An arginine stands out in this binding site: a long, positively charged side chain on a β-strand, in a surface otherwise rich in aromatic rings. It belongs to our target, a THAP4-like heme-binding β-barrel domain-containing protein from the Telluria group. The binder is a 64-residue minibinder with three helices. Every structure and binding effect described here comes from prediction, and none has been measured.

Target sequence: MFSLDDFAQLQFLEGRWKGVAPYGKEFFEEYTRPEPAVFQSHRFPDSAFTGHTDGATISLKDGEVISQWGEYTWKASSIGADSAAFEPVNAPSQFVWRRVDDATLEARQHWTADGKAQEFTLQLTKLN

Starting binder sequence: GISEEEMEALAAILFRFFPDEDDVLDIFFRFFGMNPDDDDNDEEERRFRRVLRRVRRRLFRRRR

A model of the two together, with the target as the first chain:
Amino acid sequence: MFSLDDFAQLQFLEGRWKGVAPYGKEFFEEYTRPEPAVFQSHRFPDSAFTGHTDGATISLKDGEVISQWGEYTWKASSIGADSAAFEPVNAPSQFVWRRVDDATLEARQHWTADGKAQEFTLQLTKLN
Amino acid sequence: GISEEEMEALAAILFRFFPDEDDVLDIFFRFFGMNPDDDDNDEEERRFRRVLRRVRRRLFRRRR
């Protein structure tokens, strides 16, 4: 069960971020907090941060924290000042955020394929 | 071979960060150790692209 104070710790996600895909392509993501019990992400094609393509909504309701992105949902299992873990409810992977420092996030996904543990990890850099 | 369930899961995992279908396809080939220039992989590439388009539709193009 998470309190609003527990949920507020997700504020380390707030800001504008740049991720770099394999082969050097960039993507851009912004987290905002439109309400005390809601964080909203939006993805953008470039650093102008206009015309978002998609986003995830992270909300606190009845002590549970749920992230929804399109048809996929996760439920938070832990929330701290510099990390958060989301377990799949209707999604293919566990999703873990970690604040490396004030300007760097690490996003990690874990899943099982063919009985083997798999992982994909990416770093995002904060923009102004 | 790679099951469609595995392809769909990986596509969703990758689309979370990489909205470009071609980038996700390139990562598929690398993840499964496949050479995209090898003609023997053309059928598998077509399968991947079909799956990618289906998953992308669930994530990006659900409009009302």
């Amino acid at each position: 069960m998470f309190s609003l104070d527990d949920f507020a710790q997700l504020q380390f996600l707030e800001g504008r971020w740049k991720g770099v895909a394999p082969y050097g392509k960039e993507f851009f993501e912004e987290y905002t907090r439109p309400e005390p019990a809601v964080f909203q992400s939006h993805r953008f094609p470039d650093s102008a941060f206009t015309g978002h393509t998609d986003g995830a909504t992270i909300s606190l309701k009845d002590g549970e924290v749920i992230s929804q992105w399109g048809e996929y949902t996760w439920k938070a299992s832990s929330i701290g000042a510099d990390s958060a873990a989301f377990e799949p409810v209707n999604a293919p992977s566990q999703f873990v955020w970690r604040r490396v420092d004030d300007a760097t996030l690490e996003a990690r996904q874990h899943w099982t394929a063919d009985g083997k543990a798999q992982e994909f990890t990416l770093q995002l850099t904060k923009l102004n | 071979g790679i099951s469609e369930e595995e392809m769909e899961a990986l596509a969703a995992i990758l689309f979370r960060f990489f909205p470009d279908e071609d980038d996700v396809l390139d990562i598929f080939f690398r993840f499964f150790g496949m050479n995209p220039d090898d003609d023997d992989n053309d059928e598998e590439e077509r399968r991947f692209r079909r799956v990618l388009r289906r998953v992308r539709r669930r994530l990006f193009r659900r409009r009302r």

The arginine is target Arg43, and in the starting model it hydrogen-bonds to the binder's backbone at Phe15, Arg16 and Phe17, the end of helix 1. That helix and the following loop lie against target residues including Phe27, Trp69, Phe95, Trp111 and Phe120. Helix 2 meets target Tyr23 and Lys25, while helix 3 and the tail reach target Asp54, Trp69, Glu71 and Tyr72. Each design makes one mutation in the running best, which is initially the starting binder.

Design 1 is Arg16→Gln, in helix 1. Under this variant, interaction with the target is predicted to be essentially unaffected. The arginine forms a salt bridge with target Glu29, hydrogen-bonds to Tyr31 and rests against Trp69 and Phe95, but it also sits near the like charge of Arg43. Glutamine keeps the backbone bond to Arg43 and lies against Trp69, Trp74 and Gln109. Relief from repulsion may offset the lost polar bonds. The running best is unchanged.

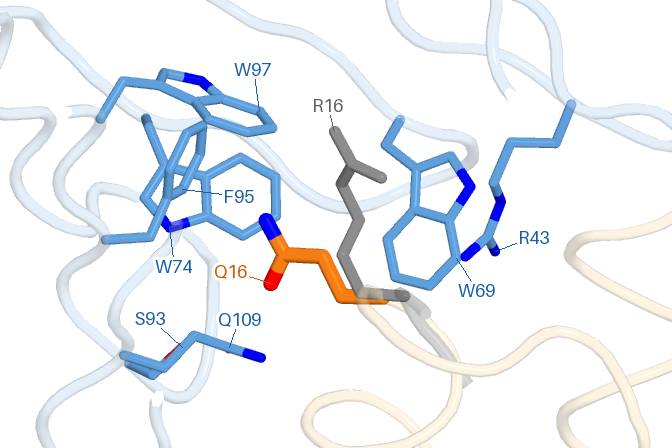
Arg16→Gln, with the old side chain in gray, the new one in orange, and target residues including Arg43, Trp69, Trp74 and Gln109 in blue. These views use one predicted model apiece and draw its polar contacts as dashes; some don't hold up in repeat predictions, and the text doesn't count them.

Design 2 is Glu5→Asp, early in helix 1. Our calculations indicate that it is neutral toward complex formation. Neither side chain has a lasting contact with the target, so shortening it while keeping the charge gives the interface little to respond to. We keep Glu5.

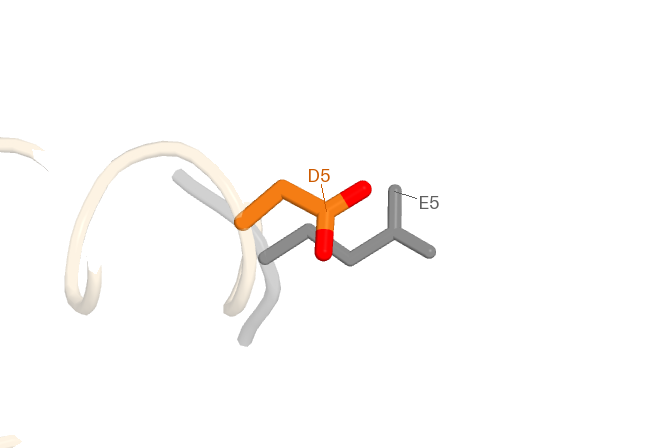
Glu5→Asp, with no target residue near enough to be drawn.

Design 3 is Arg16→Tyr. Note that it is expected to leave the complex about as stable as before. Tyrosine gives up the links to target Glu29 and Tyr31, keeps Trp69, Phe95 and the backbone bond to Arg43, and adds Ala56. A neutral ring seems a fair trade for arginine in this aromatic setting, but no more than that, and Arg16 stays.

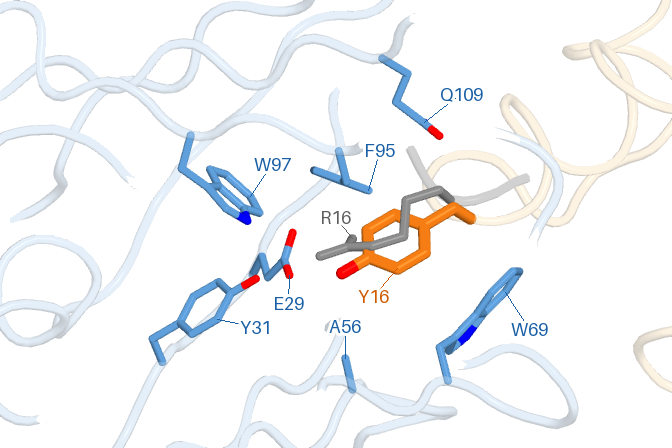
Arg16→Tyr among target Glu29, Tyr31, Ala56, Trp69 and Phe95.

Design 4 is Asp23→Tyr, in helix 2. With this variant, interaction with the target is predicted to be disfavored. The aspartate lies against target Lys25 and forms a salt bridge with it. The tyrosine version yields no reliable bound structure, so we can only infer that losing the charge, adding a bulky ring, or both, is responsible. The mutation is dropped.

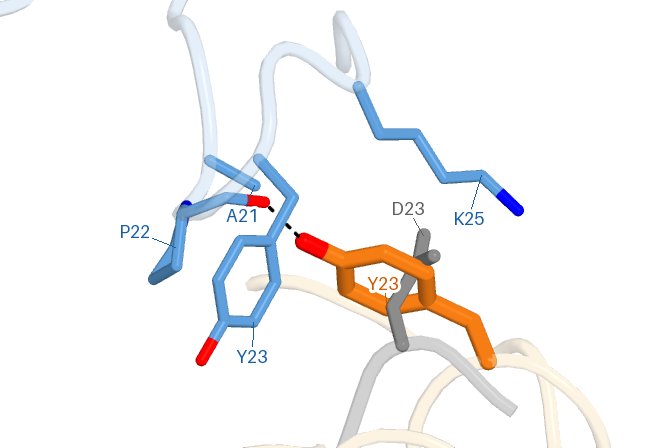
Asp23→Tyr beside target Ala21, Pro22, Tyr23 and Lys25.

Design 5 is Ile13→Pro, within helix 1. Our calculations indicate that it disfavors complex formation. The isoleucine nestles against target Ser93, Gln109 and Trp111, and its backbone hydrogen-bonds to Gln109. With proline, the binder cannot be placed with confidence. Proline lacks the amide hydrogen that a helix needs, so it probably distorts this one as well as removing a well-fitted side chain. We keep Ile13.

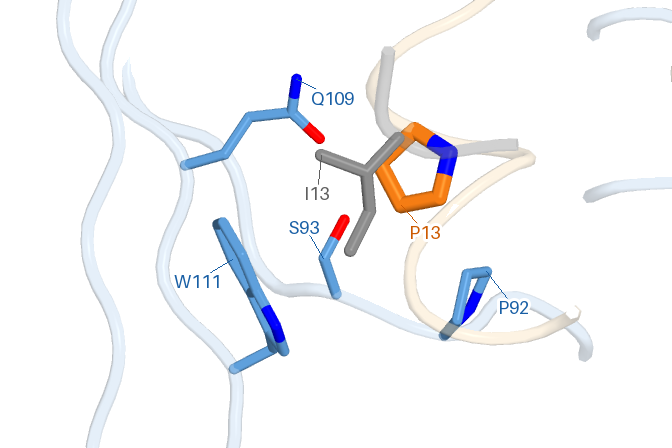
Ile13→Pro next to target Pro92, Ser93, Gln109 and Trp111.

Design 6 is Leu10→Ile, also in helix 1. Note that it is expected to leave the strength of the complex unchanged. Leucine rests on target Trp111, whereas isoleucine, branched nearer the backbone, only grazes it. Elsewhere, binder Phe31 reaches target Pro22 and binder Arg61 pairs with target Glu71. Either these compensate or the leucine contact matters little. Leu10 stays.

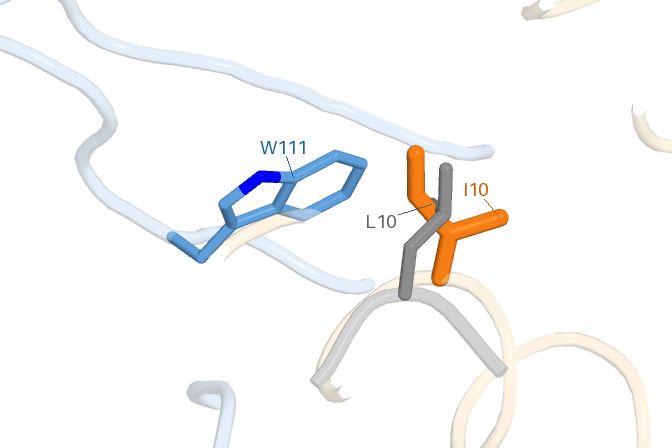
Leu10→Ile alongside target Trp111.

Design 7 is Phe17→Leu, at the end of helix 1. Under this variant, interaction with the target is predicted to be strongly favored. Phenylalanine contacts target Phe27, Phe95, Ala107 and Leu122, with a backbone bond to Arg43. Leucine retains Phe95 and Ala107 and trades the rest for Gln109 and Phe120. Nearby, binder Arg16 gains target Trp74, binder Pro19 shifts from target Arg43 to Phe27, and binder Asp20 meets target Lys25, although Asp23 loses its salt bridge to that lysine.

A plausible reading is that the smaller, more flexible leucine fits this hydrophobic pocket better and lets its neighbors settle. The largest side chain need not be the best filler. This design becomes the running best.

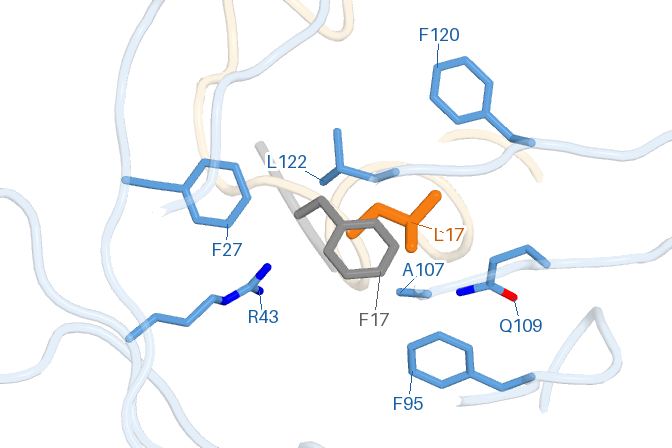
Phe17→Leu surrounded by target Phe27, Phe95, Ala107, Gln109, Phe120 and Leu122.

Design 8 is Ile13→Pro, now alongside Leu17. Our calculations indicate that it strongly disfavors complex formation. Here the isoleucine touches target Pro92 as well as Ser93, Gln109 and Trp111, and the proline version has no trustworthy binding mode. The new fit at position 17 apparently cannot make up for disrupting the helix one turn earlier. The mutation is discarded.

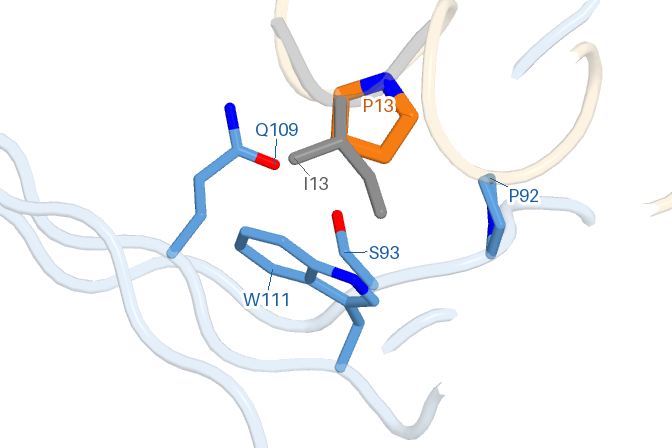
Ile13→Pro with target Pro92, Ser93, Gln109 and Trp111.

Design 9 is Pro19→Met, in the loop after helix 1. Note that it is expected to weaken the complex greatly. Proline sits against target Phe27, while methionine turns to Arg43 and Phe44. Helix 1 loses contacts too: binder Leu10 with target Trp111, Arg16 with Trp74, and Leu17 with Gln109. Proline restricts the backbone, and in this loop that rigidity probably holds the neighboring residues in position. We keep Pro19.

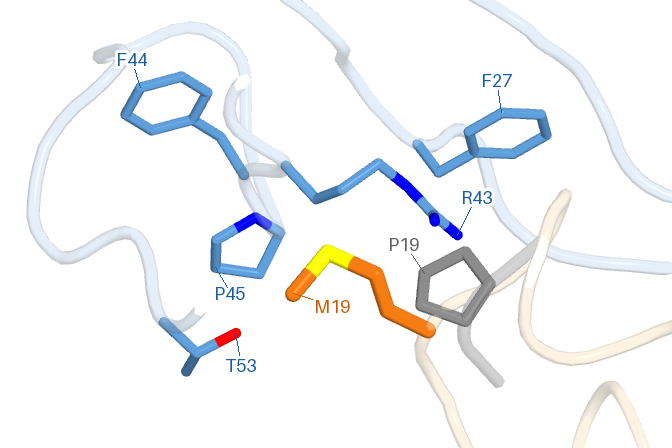
Pro19→Met near target Phe27, Arg43 and Phe44.

Design 10 is Arg61→Ser, in the tail. For this variant, interaction with the target is predicted to be little affected. Arginine lies along target His52 and Thr53 and hydrogen-bonds to His52. Serine keeps only the bond between its own backbone and that of Thr53, while binder Phe60 gains target Arg43. The long side chain therefore looks dispensable, but replacing it brings no clear gain, and Arg61 stays.

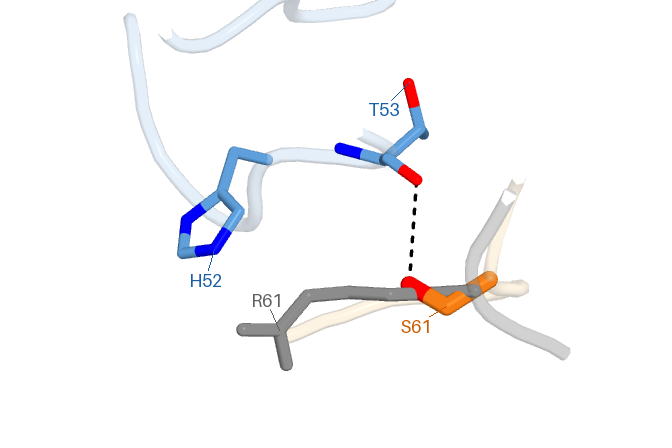
Arg61→Ser beside target His52 and Thr53.

Design 11 is Arg63→Asn, farther along the tail. Our calculations indicate that it is neutral toward complex formation. Neither residue engages the target consistently, which probably explains why removing the charge makes so little difference. The running best stands.

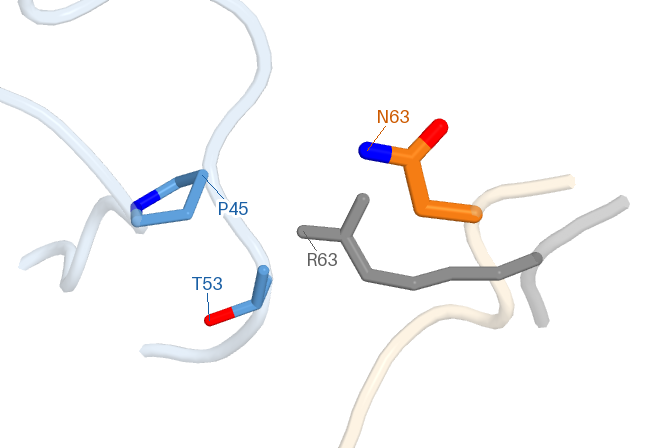
Arg63→Asn with target Pro45 and Thr53.

Design 12 is Arg30→Gln, in helix 2. Note that it is expected to leave the complex roughly as it is. Both polar side chains merely brush target Tyr23. Some contacts shift elsewhere, with binder Pro19 gaining target Arg43 and binder Leu17 losing target Ala107, among others, but to no net effect. The mutation is not carried forward.

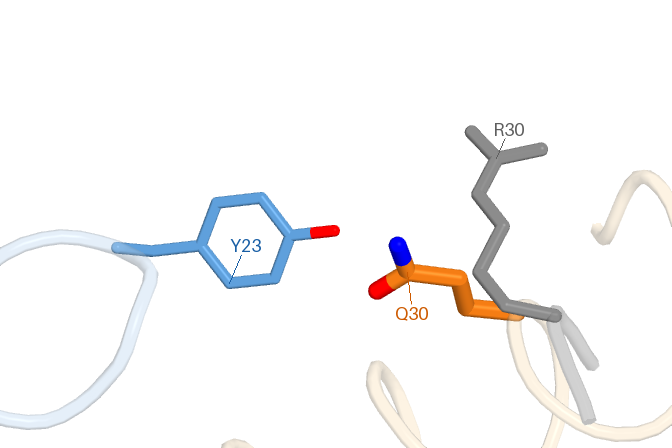
Arg30→Gln next to target Tyr23.

Design 13 is Phe31→Met, the next position in helix 2. Under this variant, interaction with the target is predicted to be about the same. In the running best, the phenylalanine lies against target Gln118. Methionine reaches Trp111 instead, while binder Leu10 loses its contact with that tryptophan. One hydrophobic contact seems to stand in for another, and we keep Phe31.

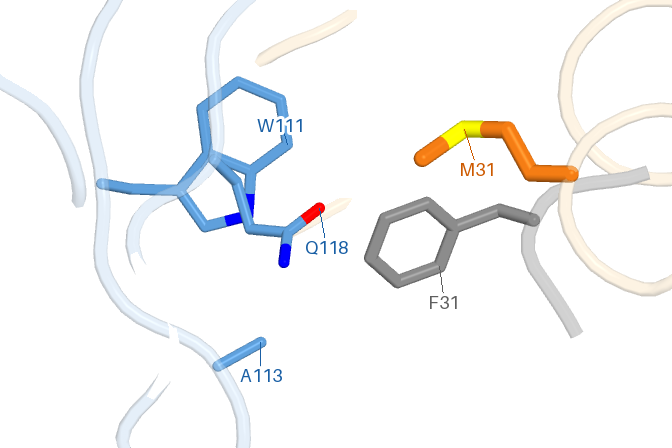
Phe31→Met near target Trp111, Ala113 and Gln118.

Design 14 is Arg30→Ile. Our calculations indicate that it favors complex formation. Where arginine only skims target Tyr23, isoleucine sits firmly against it. The shifts elsewhere largely resemble those seen with glutamine, which gave no benefit, so the local change is the likelier cause: a compact nonpolar side chain covers an aromatic ring better than a flexible polar one. This design, carrying Leu17 and Ile30, becomes the running best.

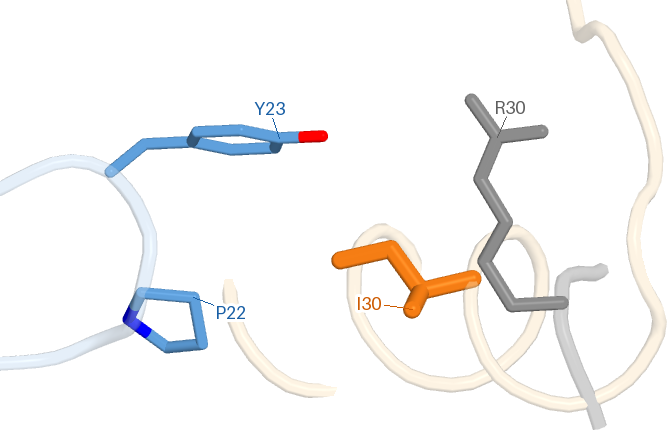
Arg30→Ile with target Pro22 and Tyr23.

Design 15 is Ile13→Pro, this time with Leu17 and Ile30 in place. Note that it is expected to weaken the complex severely. The isoleucine still fits among target Pro92, Ser93, Gln109 and Trp111, and proline again leaves the binder without a credible position. The same response in three backgrounds suggests a need for an intact helix, the isoleucine side chain, or both. Ile13 stays.

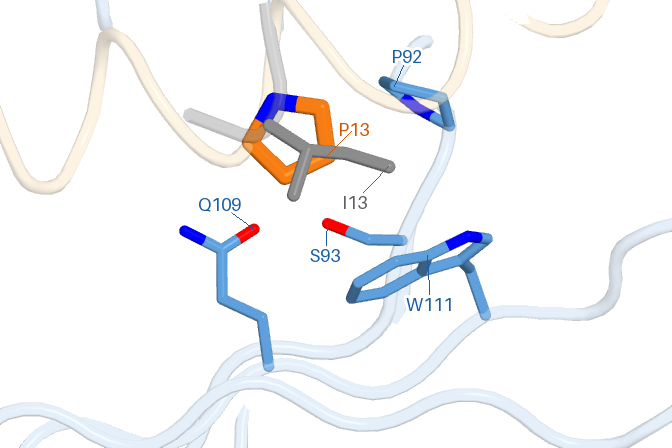
Ile13→Pro amid target Pro92, Ser93, Gln109 and Trp111.

Design 16 is Phe18→Gln, at the start of the loop after helix 1. With this variant, interaction with the target is predicted to be strongly disfavored. The phenylalanine fills a nonpolar patch made by target Ala21, Pro22, Phe27, Phe120 and Leu122. No dependable complex emerges with glutamine. Its amide would have to shed water among side chains that offer no hydrogen bonds in return, so we infer that the ring is a hydrophobic anchor. We keep Phe18.

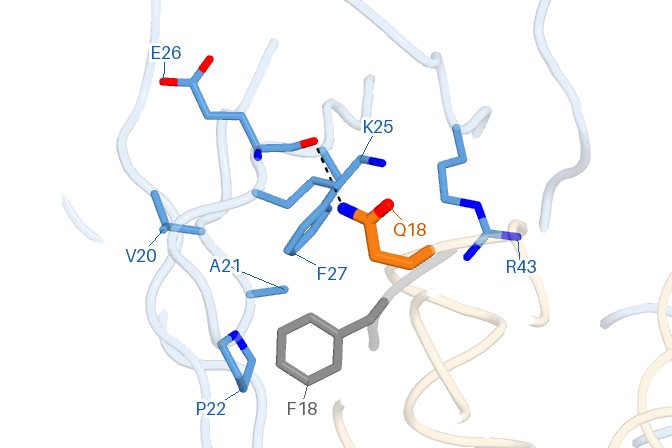
Phe18→Gln near target Val20, Ala21, Pro22 and Phe27.

Design 17 is Arg16→His. Our calculations indicate that it favors complex formation. Histidine gives up arginine's bonds to target Glu29 and Tyr31 but keeps the backbone bond to Arg43. Its ring settles against Trp69, Trp74 and Phe95, and it hydrogen-bonds to Gln109. Binder Ile13 loses its backbone bond to Gln109, and binder Leu17 exchanges Phe95 for Gln109.

Histidine is usually uncharged, which should ease repulsion from Arg43, but glutamine and tyrosine are uncharged too and gave no gain. What may set histidine apart is having both a ring for the aromatic cluster and a hydrogen bond to Gln109. The comparison is imperfect, because the other two were tried before Leu17 and Ile30 were present. This design becomes the running best.

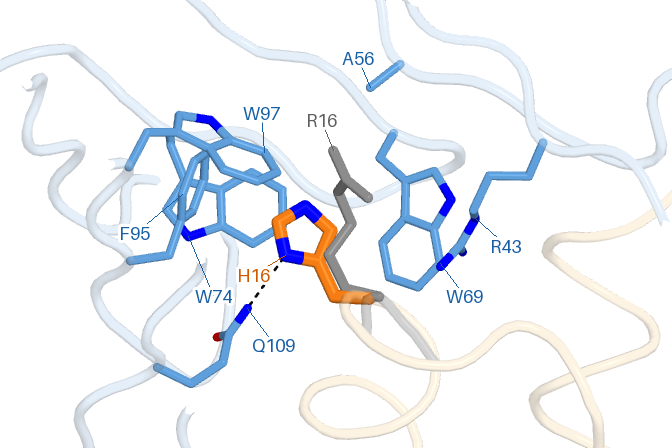
Arg16→His among target Arg43, Trp69, Trp74, Phe95 and Gln109.

Design 18 is Asp20→Glu, in the loop before helix 2. Note that it is expected to leave the stability of the complex unchanged. Both acids lie against target Lys25 and form a salt bridge with it, and the flexible lysine presumably accommodates either length. Asp20 stays.

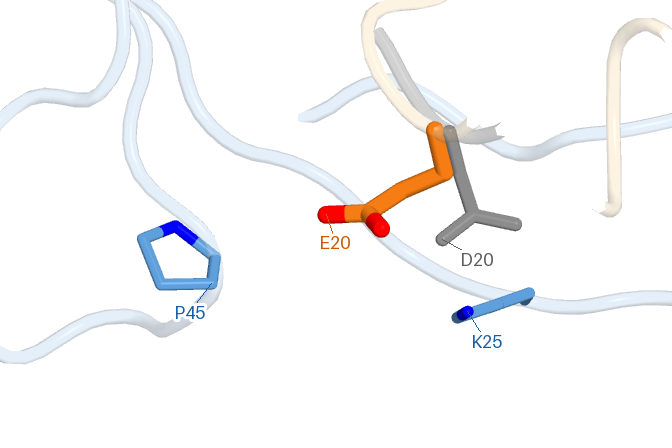
Asp20→Glu beside target Lys25 and Pro45.

Design 19 is Ala12→Val, in helix 1. Under this variant, interaction with the target is predicted to be largely unaffected. Alanine touches target Tyr72. Valine keeps that contact and adds Pro92, while binder Ile30 gains target Pro22. The contacts alone do not explain why this brings no benefit, though valine's poorer helix propensity may contribute. We keep Ala12.

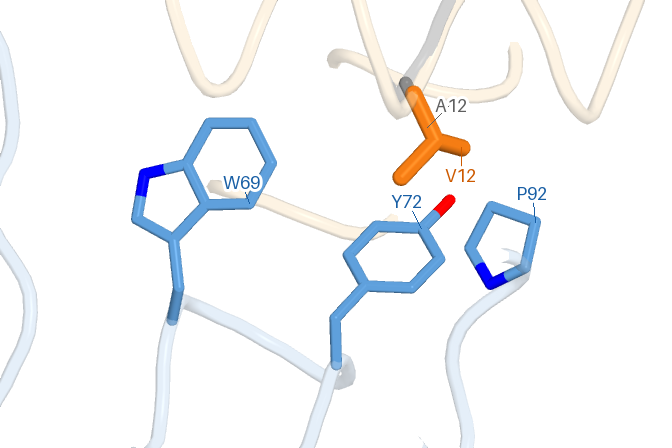
Ala12→Val with target Trp69, Tyr72 and Pro92.

The best design overall is design 17, which carries Arg16→His, Phe17→Leu and Arg30→Ile. It is predicted to bind far better than the starting binder, and its interface is modelled with confidence.

Final binder sequence: GISEEEMEALAAILFHLFPDEDDVLDIFFIFFGMNPDDDDNDEEERRFRRVLRRVRRRLFRRRR

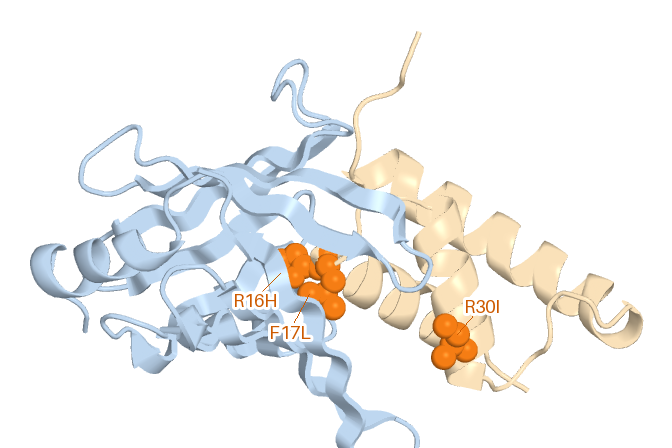
The whole final complex, with the target in pale blue, the binder in pale orange, and the side chains that differ from the start as orange spheres.

What does this target want from a binder? The predictions favor an interface carried by the end of helix 1 and the loop after it, with the backbone of binder positions 15 to 17 hydrogen-bonded to target Arg43. They favor isoleucine at 13 against target Trp111, and histidine at 16, whose ring and polar nitrogens suit target Trp69, Trp74, Phe95 and Gln109. Position 17 does better with leucine than phenylalanine in the pocket by target Ala107 and Phe120. Position 18 calls for a large hydrophobic ring against target Phe27, Phe120 and Leu122, followed by a rigid proline at 19.

At the edges, the predictions favor a nonpolar side chain at binder position 30 near target Tyr23, and acidic residues at 20 and 23 near target Lys25. Binder positions 5, 10, 12, 31, 61 and 63 tolerate the substitutions tried, without gaining from them. The changes to avoid, on this computed evidence, are proline within helix 1, a polar side chain at 18, a flexible replacement for Pro19, and a bulky uncharged ring in place of Asp23.